Student: The target is the transcriptional regulatory protein OmpR, from Pseudomonadota.

Target sequence: MRAVLRRVDDRRPLAQERPRPLIDFADWHLDVTRRELRSPDNVMIPLSAGEFDLLLVFVEHPQRILTREQLLDLARGHCHDAFDRSIDVQVSRLRRKLESDTKRPAMIRTVRNGGYLFTPSVTRR

Starting binder: SPYDEELLDDVDIARDLIEDEDDEEEKERFRRSFRNILRFIAKLESAEELFKEVIERIKKRDPSVTGMHLSDALYVIEEVGSPKLLEVYLEYA

Here is the predicted structure of the unmutated complex.
Amino acid sequence: MRAVLRRVDDRRPLAQERPRPLIDFADWHLDVTRRELRSPDNVMIPLSAGEFDLLLVFVEHPQRILTREQLLDLARGHCHDAFDRSIDVQVSRLRRKLESDTKRPAMIRTVRNGGYLFTPSVTRR
Amino acid sequence: SPYDEELLDDVDIARDLIEDEDDEEEKERFRRSFRNILRFIAKLESAEELFKEVIERIKKRDPSVTGMHLSDALYVIEEVGSPKLLEVYLEYA
């Protein structure tokens, strides 16, 4: 529904949907507000800004095949940078932090001629 | 610089992706990624220093793959048309 302009004296609280900053997938814990990732063993896993943004795209689109172009666009929000380095390298960096065996990735799968698939289901809290 | 080291890490990762991939279509896609990173480096003021380091790291790889990686680096140098990067290639490759 289209938002209606609000007056200064609007008695409704500023009642935008409360952000759900906590995301769980495959026993991992992602805090969007703190930009923090914890492993299933509750170990803090440092992420670069690019790695966090890419992971956020995946958890926001679980169980959907995303092309490289879609991943790039979603990770950049409204901007398209035609000279971005490489989404494949960013996926590899993220896999090295999430996967127990990067040669047999279970969580972020490569789809031949399609892009990438985030396999876990996602729970928001 | 921290940015230069991150770029060199990205190049290393791209080479690893190429070397680990058995499927020829996927391998070619990773080779395009490798070349895209080099195209980005070629536009930097530090391009000559970075290409020297890229070439030196390629030469530390298994001899069975160094030719492929060097040919991709040369492909980018020729595409860009940089005489300075070509001189770096001829000296260090």

All structures and binding outcomes here come from computation, not measurement. What do D9E and F30Y do to the binder?

Tutor: Predicted affinity rises. In the binder's first helix, Asp9 only grazes target Arg93, whereas the longer Glu9 forms a salt bridge with it. In the second helix, Tyr30 packs against target Asp88, as Phe30 did. Either mutation could be responsible, and both enter the reference, the design that later candidates build on.

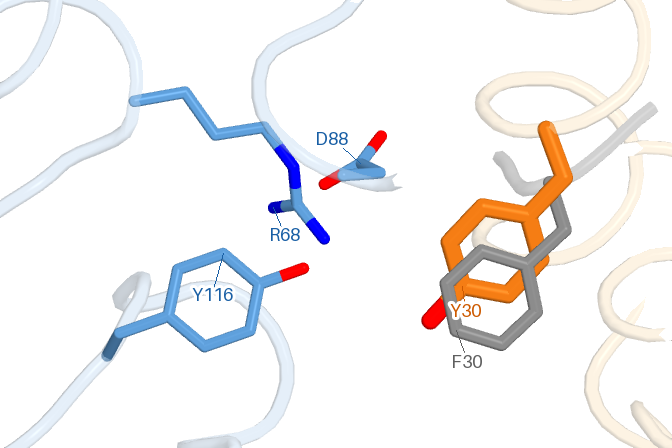
F30Y near target Arg68, Asp88 and Tyr116, with the old side chain gray, the new one orange and target residues blue. These views use one predicted model apiece and draw its polar contacts as dashes; the text counts only contacts that most of the models share.

Student: What about D23A with F40R?

Tutor: Computed binding goes down. In a binder loop, Ala23 gives up the salt bridge and packing that Asp23 had with target Arg112. In the second helix, Arg40 trades the phenylalanine's packing on target Arg85 for a salt bridge to target Asp84. That new charge pair apparently cannot cover the losses, so the reference stays.

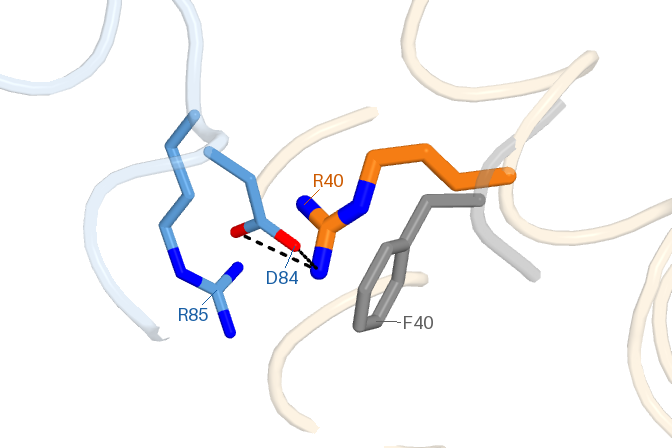
F40R beside target Asp84 and Arg85.

Student: And N36P, in the binder's second helix?

Tutor: The calculation disfavors it. Asn36 only brushes target Arg85, and Pro36 is similarly peripheral. But proline lacks the backbone NH that a helix uses for hydrogen bonding. Local distortion may explain why binder Ser33 loses its hydrogen bond to target Asp88, and binder Ile37 its packing on target Ser86.

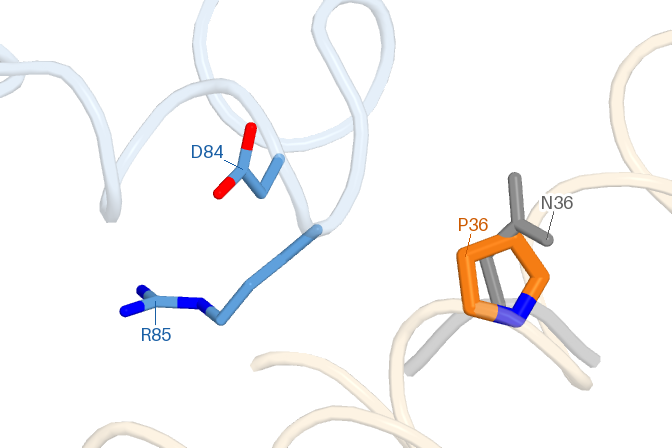
N36P beside target Asp84 and Arg85.

Student: How do L17F and D23E fare?

Tutor: Predicted affinity falls sharply, and the binder has no reliable placement, so new contacts cannot be read. In the reference, first-helix Leu17 nestles against target Asp88, Val89 and Ser92. A phenyl ring may not fit there, though lengthening the loop's Asp23 could also upset its pairing with target Arg112.

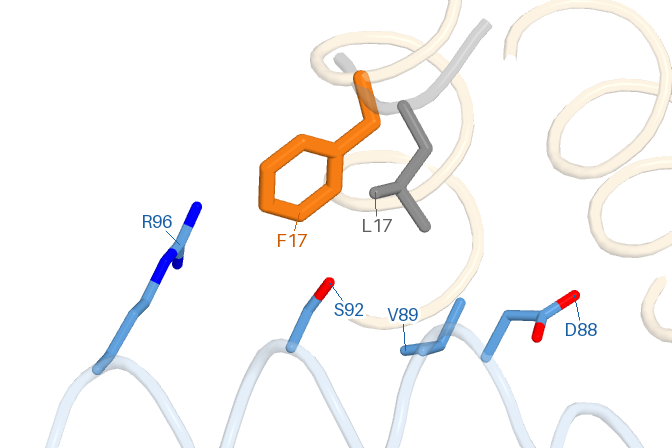
L17F with target Asp88, Val89, Ser92 and Arg96.

Student: What happens with E25T?

Tutor: Computed binding is essentially unchanged. Glutamate and threonine at this second-helix position both just skim target Asn113, so the charge seems to matter little. The reference keeps Glu25.

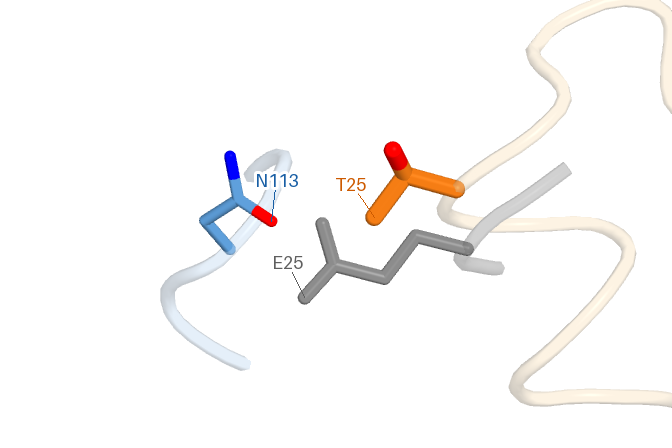
E25T near target Asn113.

Student: What if E9D restores the binder's original aspartate?

Tutor: Predicted affinity holds about level, although the shorter side chain loses the salt bridge to target Arg93. That bridge looks dispensable, which points to F30Y as the likelier source of the earlier gain. Glu9 stays in the reference.

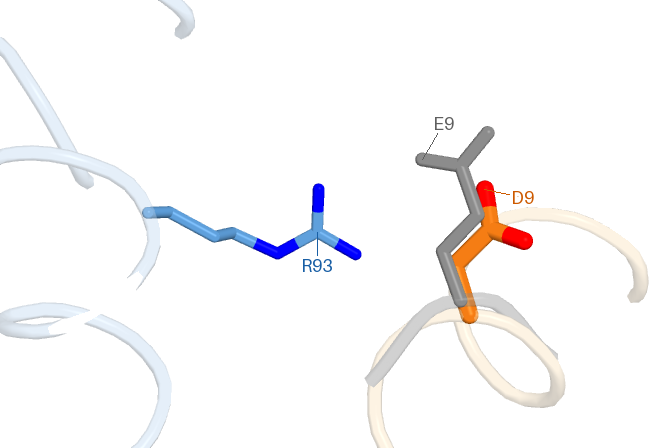
E9D beside target Arg93.

Student: And I37V?

Tutor: The calculation has no clear preference. In the binder's second helix, Ile37 rests on target Ser86, while Val37 rests on target Arg85. Both are branched and hydrophobic, and one carbon fewer seems tolerable. The reference keeps isoleucine.

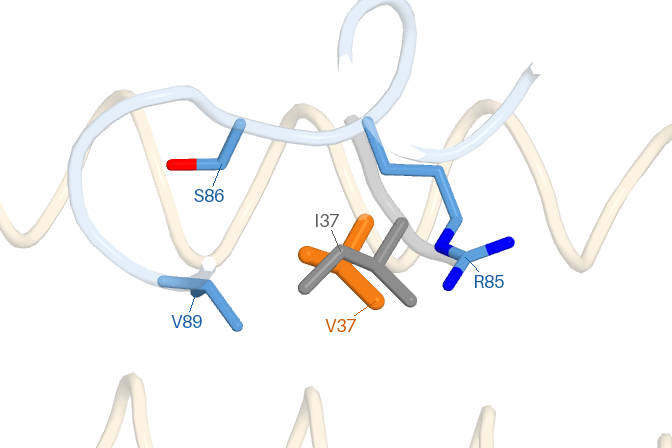
I37V among target Arg85, Ser86 and Val89.

Student: What comes of R29I with D72A?

Tutor: Computed binding goes up. Arg29, in the binder's second helix, puts a positive charge close to target Arg68, whereas Ile29 packs against that residue without repulsion. This is a plausible cause, but D72A is not separated from it, even though neither side chain at that fourth-helix position steadily contacts the target. Both mutations join the reference.

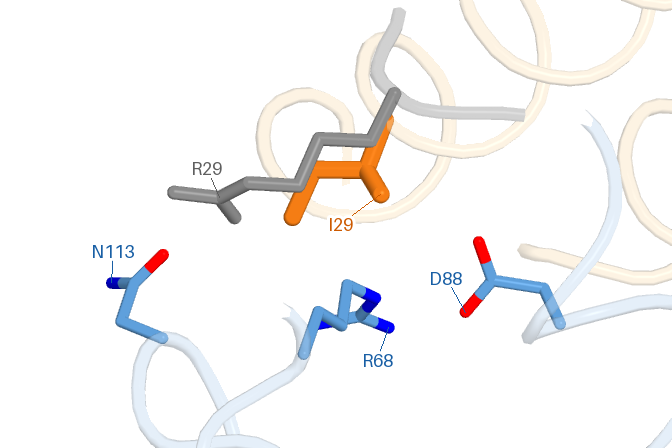
R29I near target Arg68, Asp88 and Asn113.

Student: How does E9Y compare?

Tutor: Predicted affinity hardly moves. Binder Tyr9 replaces the salt bridge to target Arg93 with packing, and hydrogen-bonds to target Arg96, while binder Ser33 loses its bond to target Asp88. With aspartate, glutamate and tyrosine all comparable, position 9 looks permissive. The reference is unchanged.

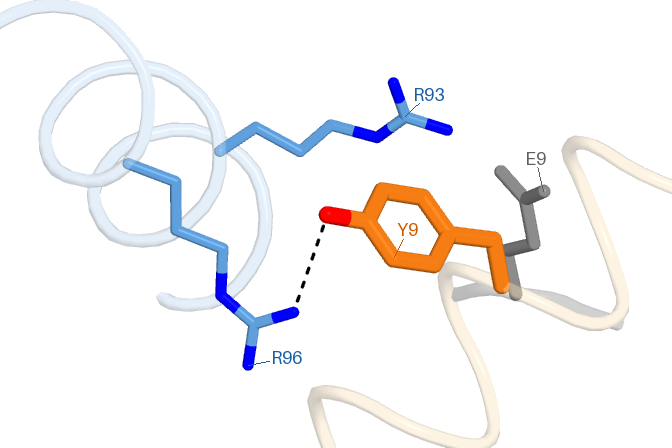
E9Y beside target Arg93 and Arg96.

Student: What about E6Q and Y30W?

Tutor: The calculation strongly disfavors them. In the binder's first helix, Gln6 retains a backbone hydrogen bond with target Arg93, and Trp30 still lies against target Asp88. However, binder Leu17 loses its packing on target Asp88 and Val89. The bulkier ring may push the surfaces apart, though removing a negative charge near target arginines could also contribute.

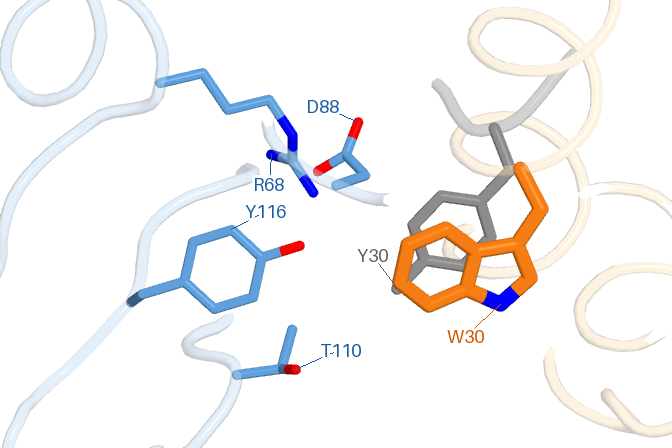
Y30W among target Arg68, Asp88, Thr110 and Tyr116.

Student: And A14T with N36Q?

Tutor: Computed binding goes down steeply. Like the alanine it replaces, first-helix Thr14 scarcely reaches target Val89, and binder Gln36 only grazes target Asp84. These contacts explain little. Elsewhere, binder Ile13, Leu17 and Phe40 lose packing on target Arg96, Val89 and Arg85, respectively, so the larger side chains may disturb how the helices sit.

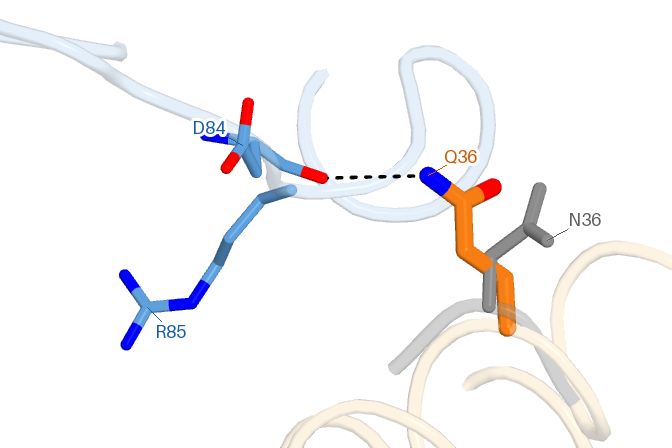
N36Q beside target Asp84 and Arg85.

Student: What do L17A and F40M give?

Tutor: A large fall in predicted affinity. Binder Ala17 is too short to keep leucine's contacts with target Asp88, Val89 and Ser92, while Met40 still packs on target Arg85. Other contacts rearrange, and binder Asp20 loses its salt bridge to target Lys103. Losing leucine's hydrophobic contact is the likelier cause, though the mutations are not tested separately.

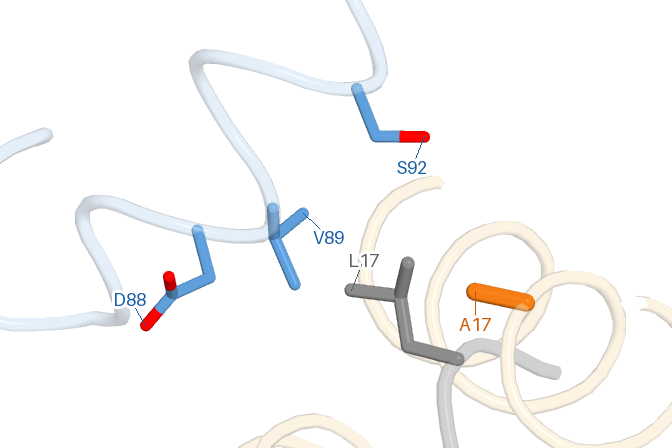
L17A facing target Asp88, Val89 and Ser92.

Student: How about I29E with F40L?

Tutor: Computed binding stays about the same. Binder Glu29 packs on target Arg68 as isoleucine does, without forming a salt bridge, and binder Leu40 shifts its packing from target Arg85 to Asp84. Avoiding a positive charge at position 29 may matter more than adding a negative one, although the two mutations could offset each other. Neither is kept.

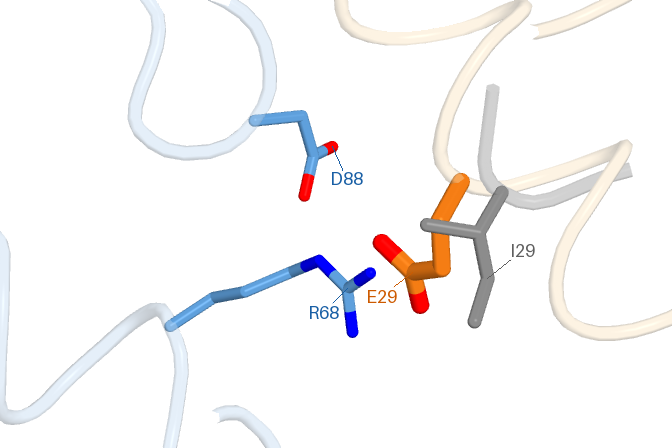
I29E near target Arg68 and Asp88.

Student: What is the result for E6L and E26K?

Tutor: Predicted affinity falls a long way. Binder Leu6 keeps the backbone hydrogen bond with target Arg93. In the second helix, Glu26 had a salt bridge to target Arg68, but Lys26 lies against target Arg112 instead. Both mutations remove negative charge facing an arginine-rich surface, which probably weakens the attraction.

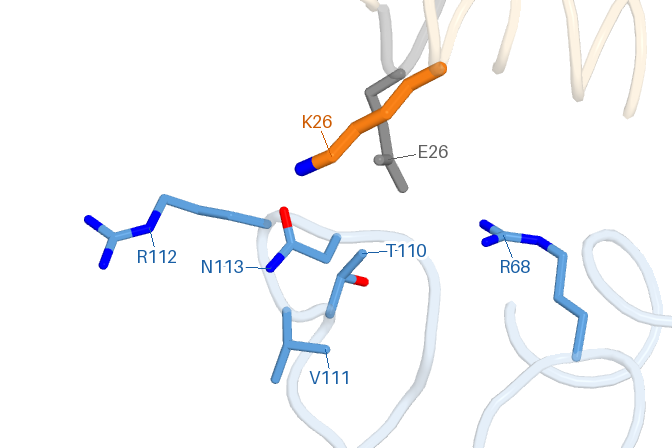
E26K near target Arg68, Thr110, Val111, Arg112 and Asn113.

Student: And D16Q with I37Y?

Tutor: This candidate is heavily disfavored by the calculation. First-helix Asp16 lightly touches target Arg96, and Gln16 makes no lasting contact. Binder Tyr37 packs on target Asp84, Arg85 and Ser86, more extensively than isoleucine, but binder Leu17 loses target Val89 and binder Phe40 loses target Arg85. The ring may displace useful packing, and the lost charge may add to the cost.

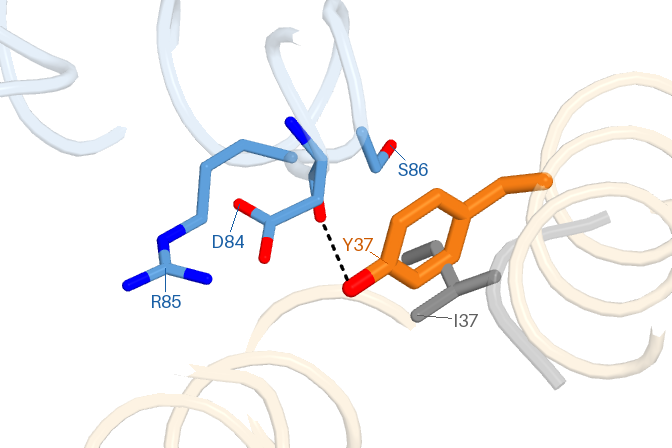
I37Y with target Asp84, Arg85 and Ser86, the old binder laid onto the new pose.

Student: What does L7M do?

Tutor: Predicted affinity rises. In the reference, first-helix Leu7 has no steady hold on the target, whereas Met7 packs against target Arg85, perhaps because its flexible, unbranched chain reaches further. Binder Tyr3 also gains a hydrogen bond to target Asp81, and binder Asn36 bonds to the backbone of target Asp84 and Arg85. This candidate becomes the reference.

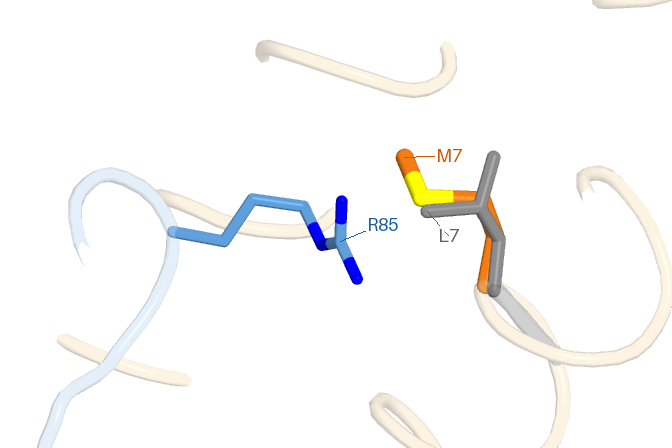
L7M beside target Arg85.

Student: And D10Q with E25L?

Tutor: Computed binding goes down sharply, leaving no trustworthy model of the complex. In the reference, first-helix Asp10 forms salt bridges with target Arg85 and Arg93 and packs on target Val89. Neutral glutamine cannot form those charge pairs. Since binder position 25 hardly meets the target and tolerated threonine, D10Q is the main suspect, though it is not isolated.

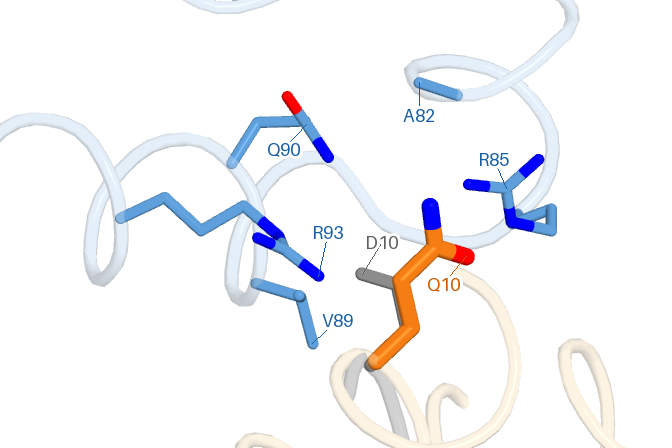
D10Q among target Ala82, Arg85, Val89, Gln90 and Arg93, the variant laid onto the earlier design's pose.

Student: Which design comes out best overall?

Tutor: The one carrying L7M, D9E, R29I, F30Y and D72A. Its predicted affinity is far above the starting binder's, and its interface is modelled with confidence.

Final sequence: SPYDEEMLEDVDIARDLIEDEDDEEEKEIYRRSFRNILRFIAKLESAEELFKEVIERIKKRDPSVTGMHLSAALYVIEEVGSPKLLEVYLEYA

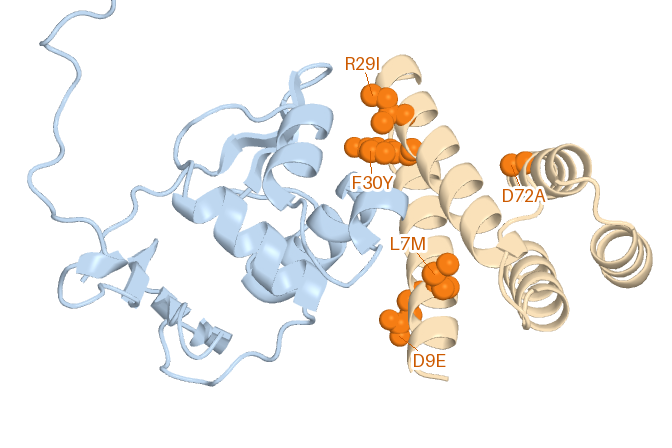
The whole final complex, with the target pale blue, the binder pale orange and side chains that differ from the start as orange spheres.

Student: So what does this target want from a binder?

Tutor: The predictions favor two helices that surround a hydrophobic patch with acidic side chains. Binder Ile13 and Leu17 cover target Val89, while Met7, Ile37 and Phe40 pack on target Arg85. Binder Asp10 bridges target Arg85 and Arg93, and binder Asp20, Asp23 and Glu26 pair with target Lys103, Arg112 and Arg68, respectively. Binder Tyr30 and Ser33 meet target Asp88, and binder Asn36 hydrogen-bonds to the target backbone. Position 29 does well without a positive charge, while positions 9 and 25 allow some variety.

The calculations argue against proline at binder position 36. Less certainly, because those mutations came in pairs, they disfavor resizing Leu17, placing tryptophan at 30 or tyrosine at 37, and removing the negative charge at 10, 23 or 26.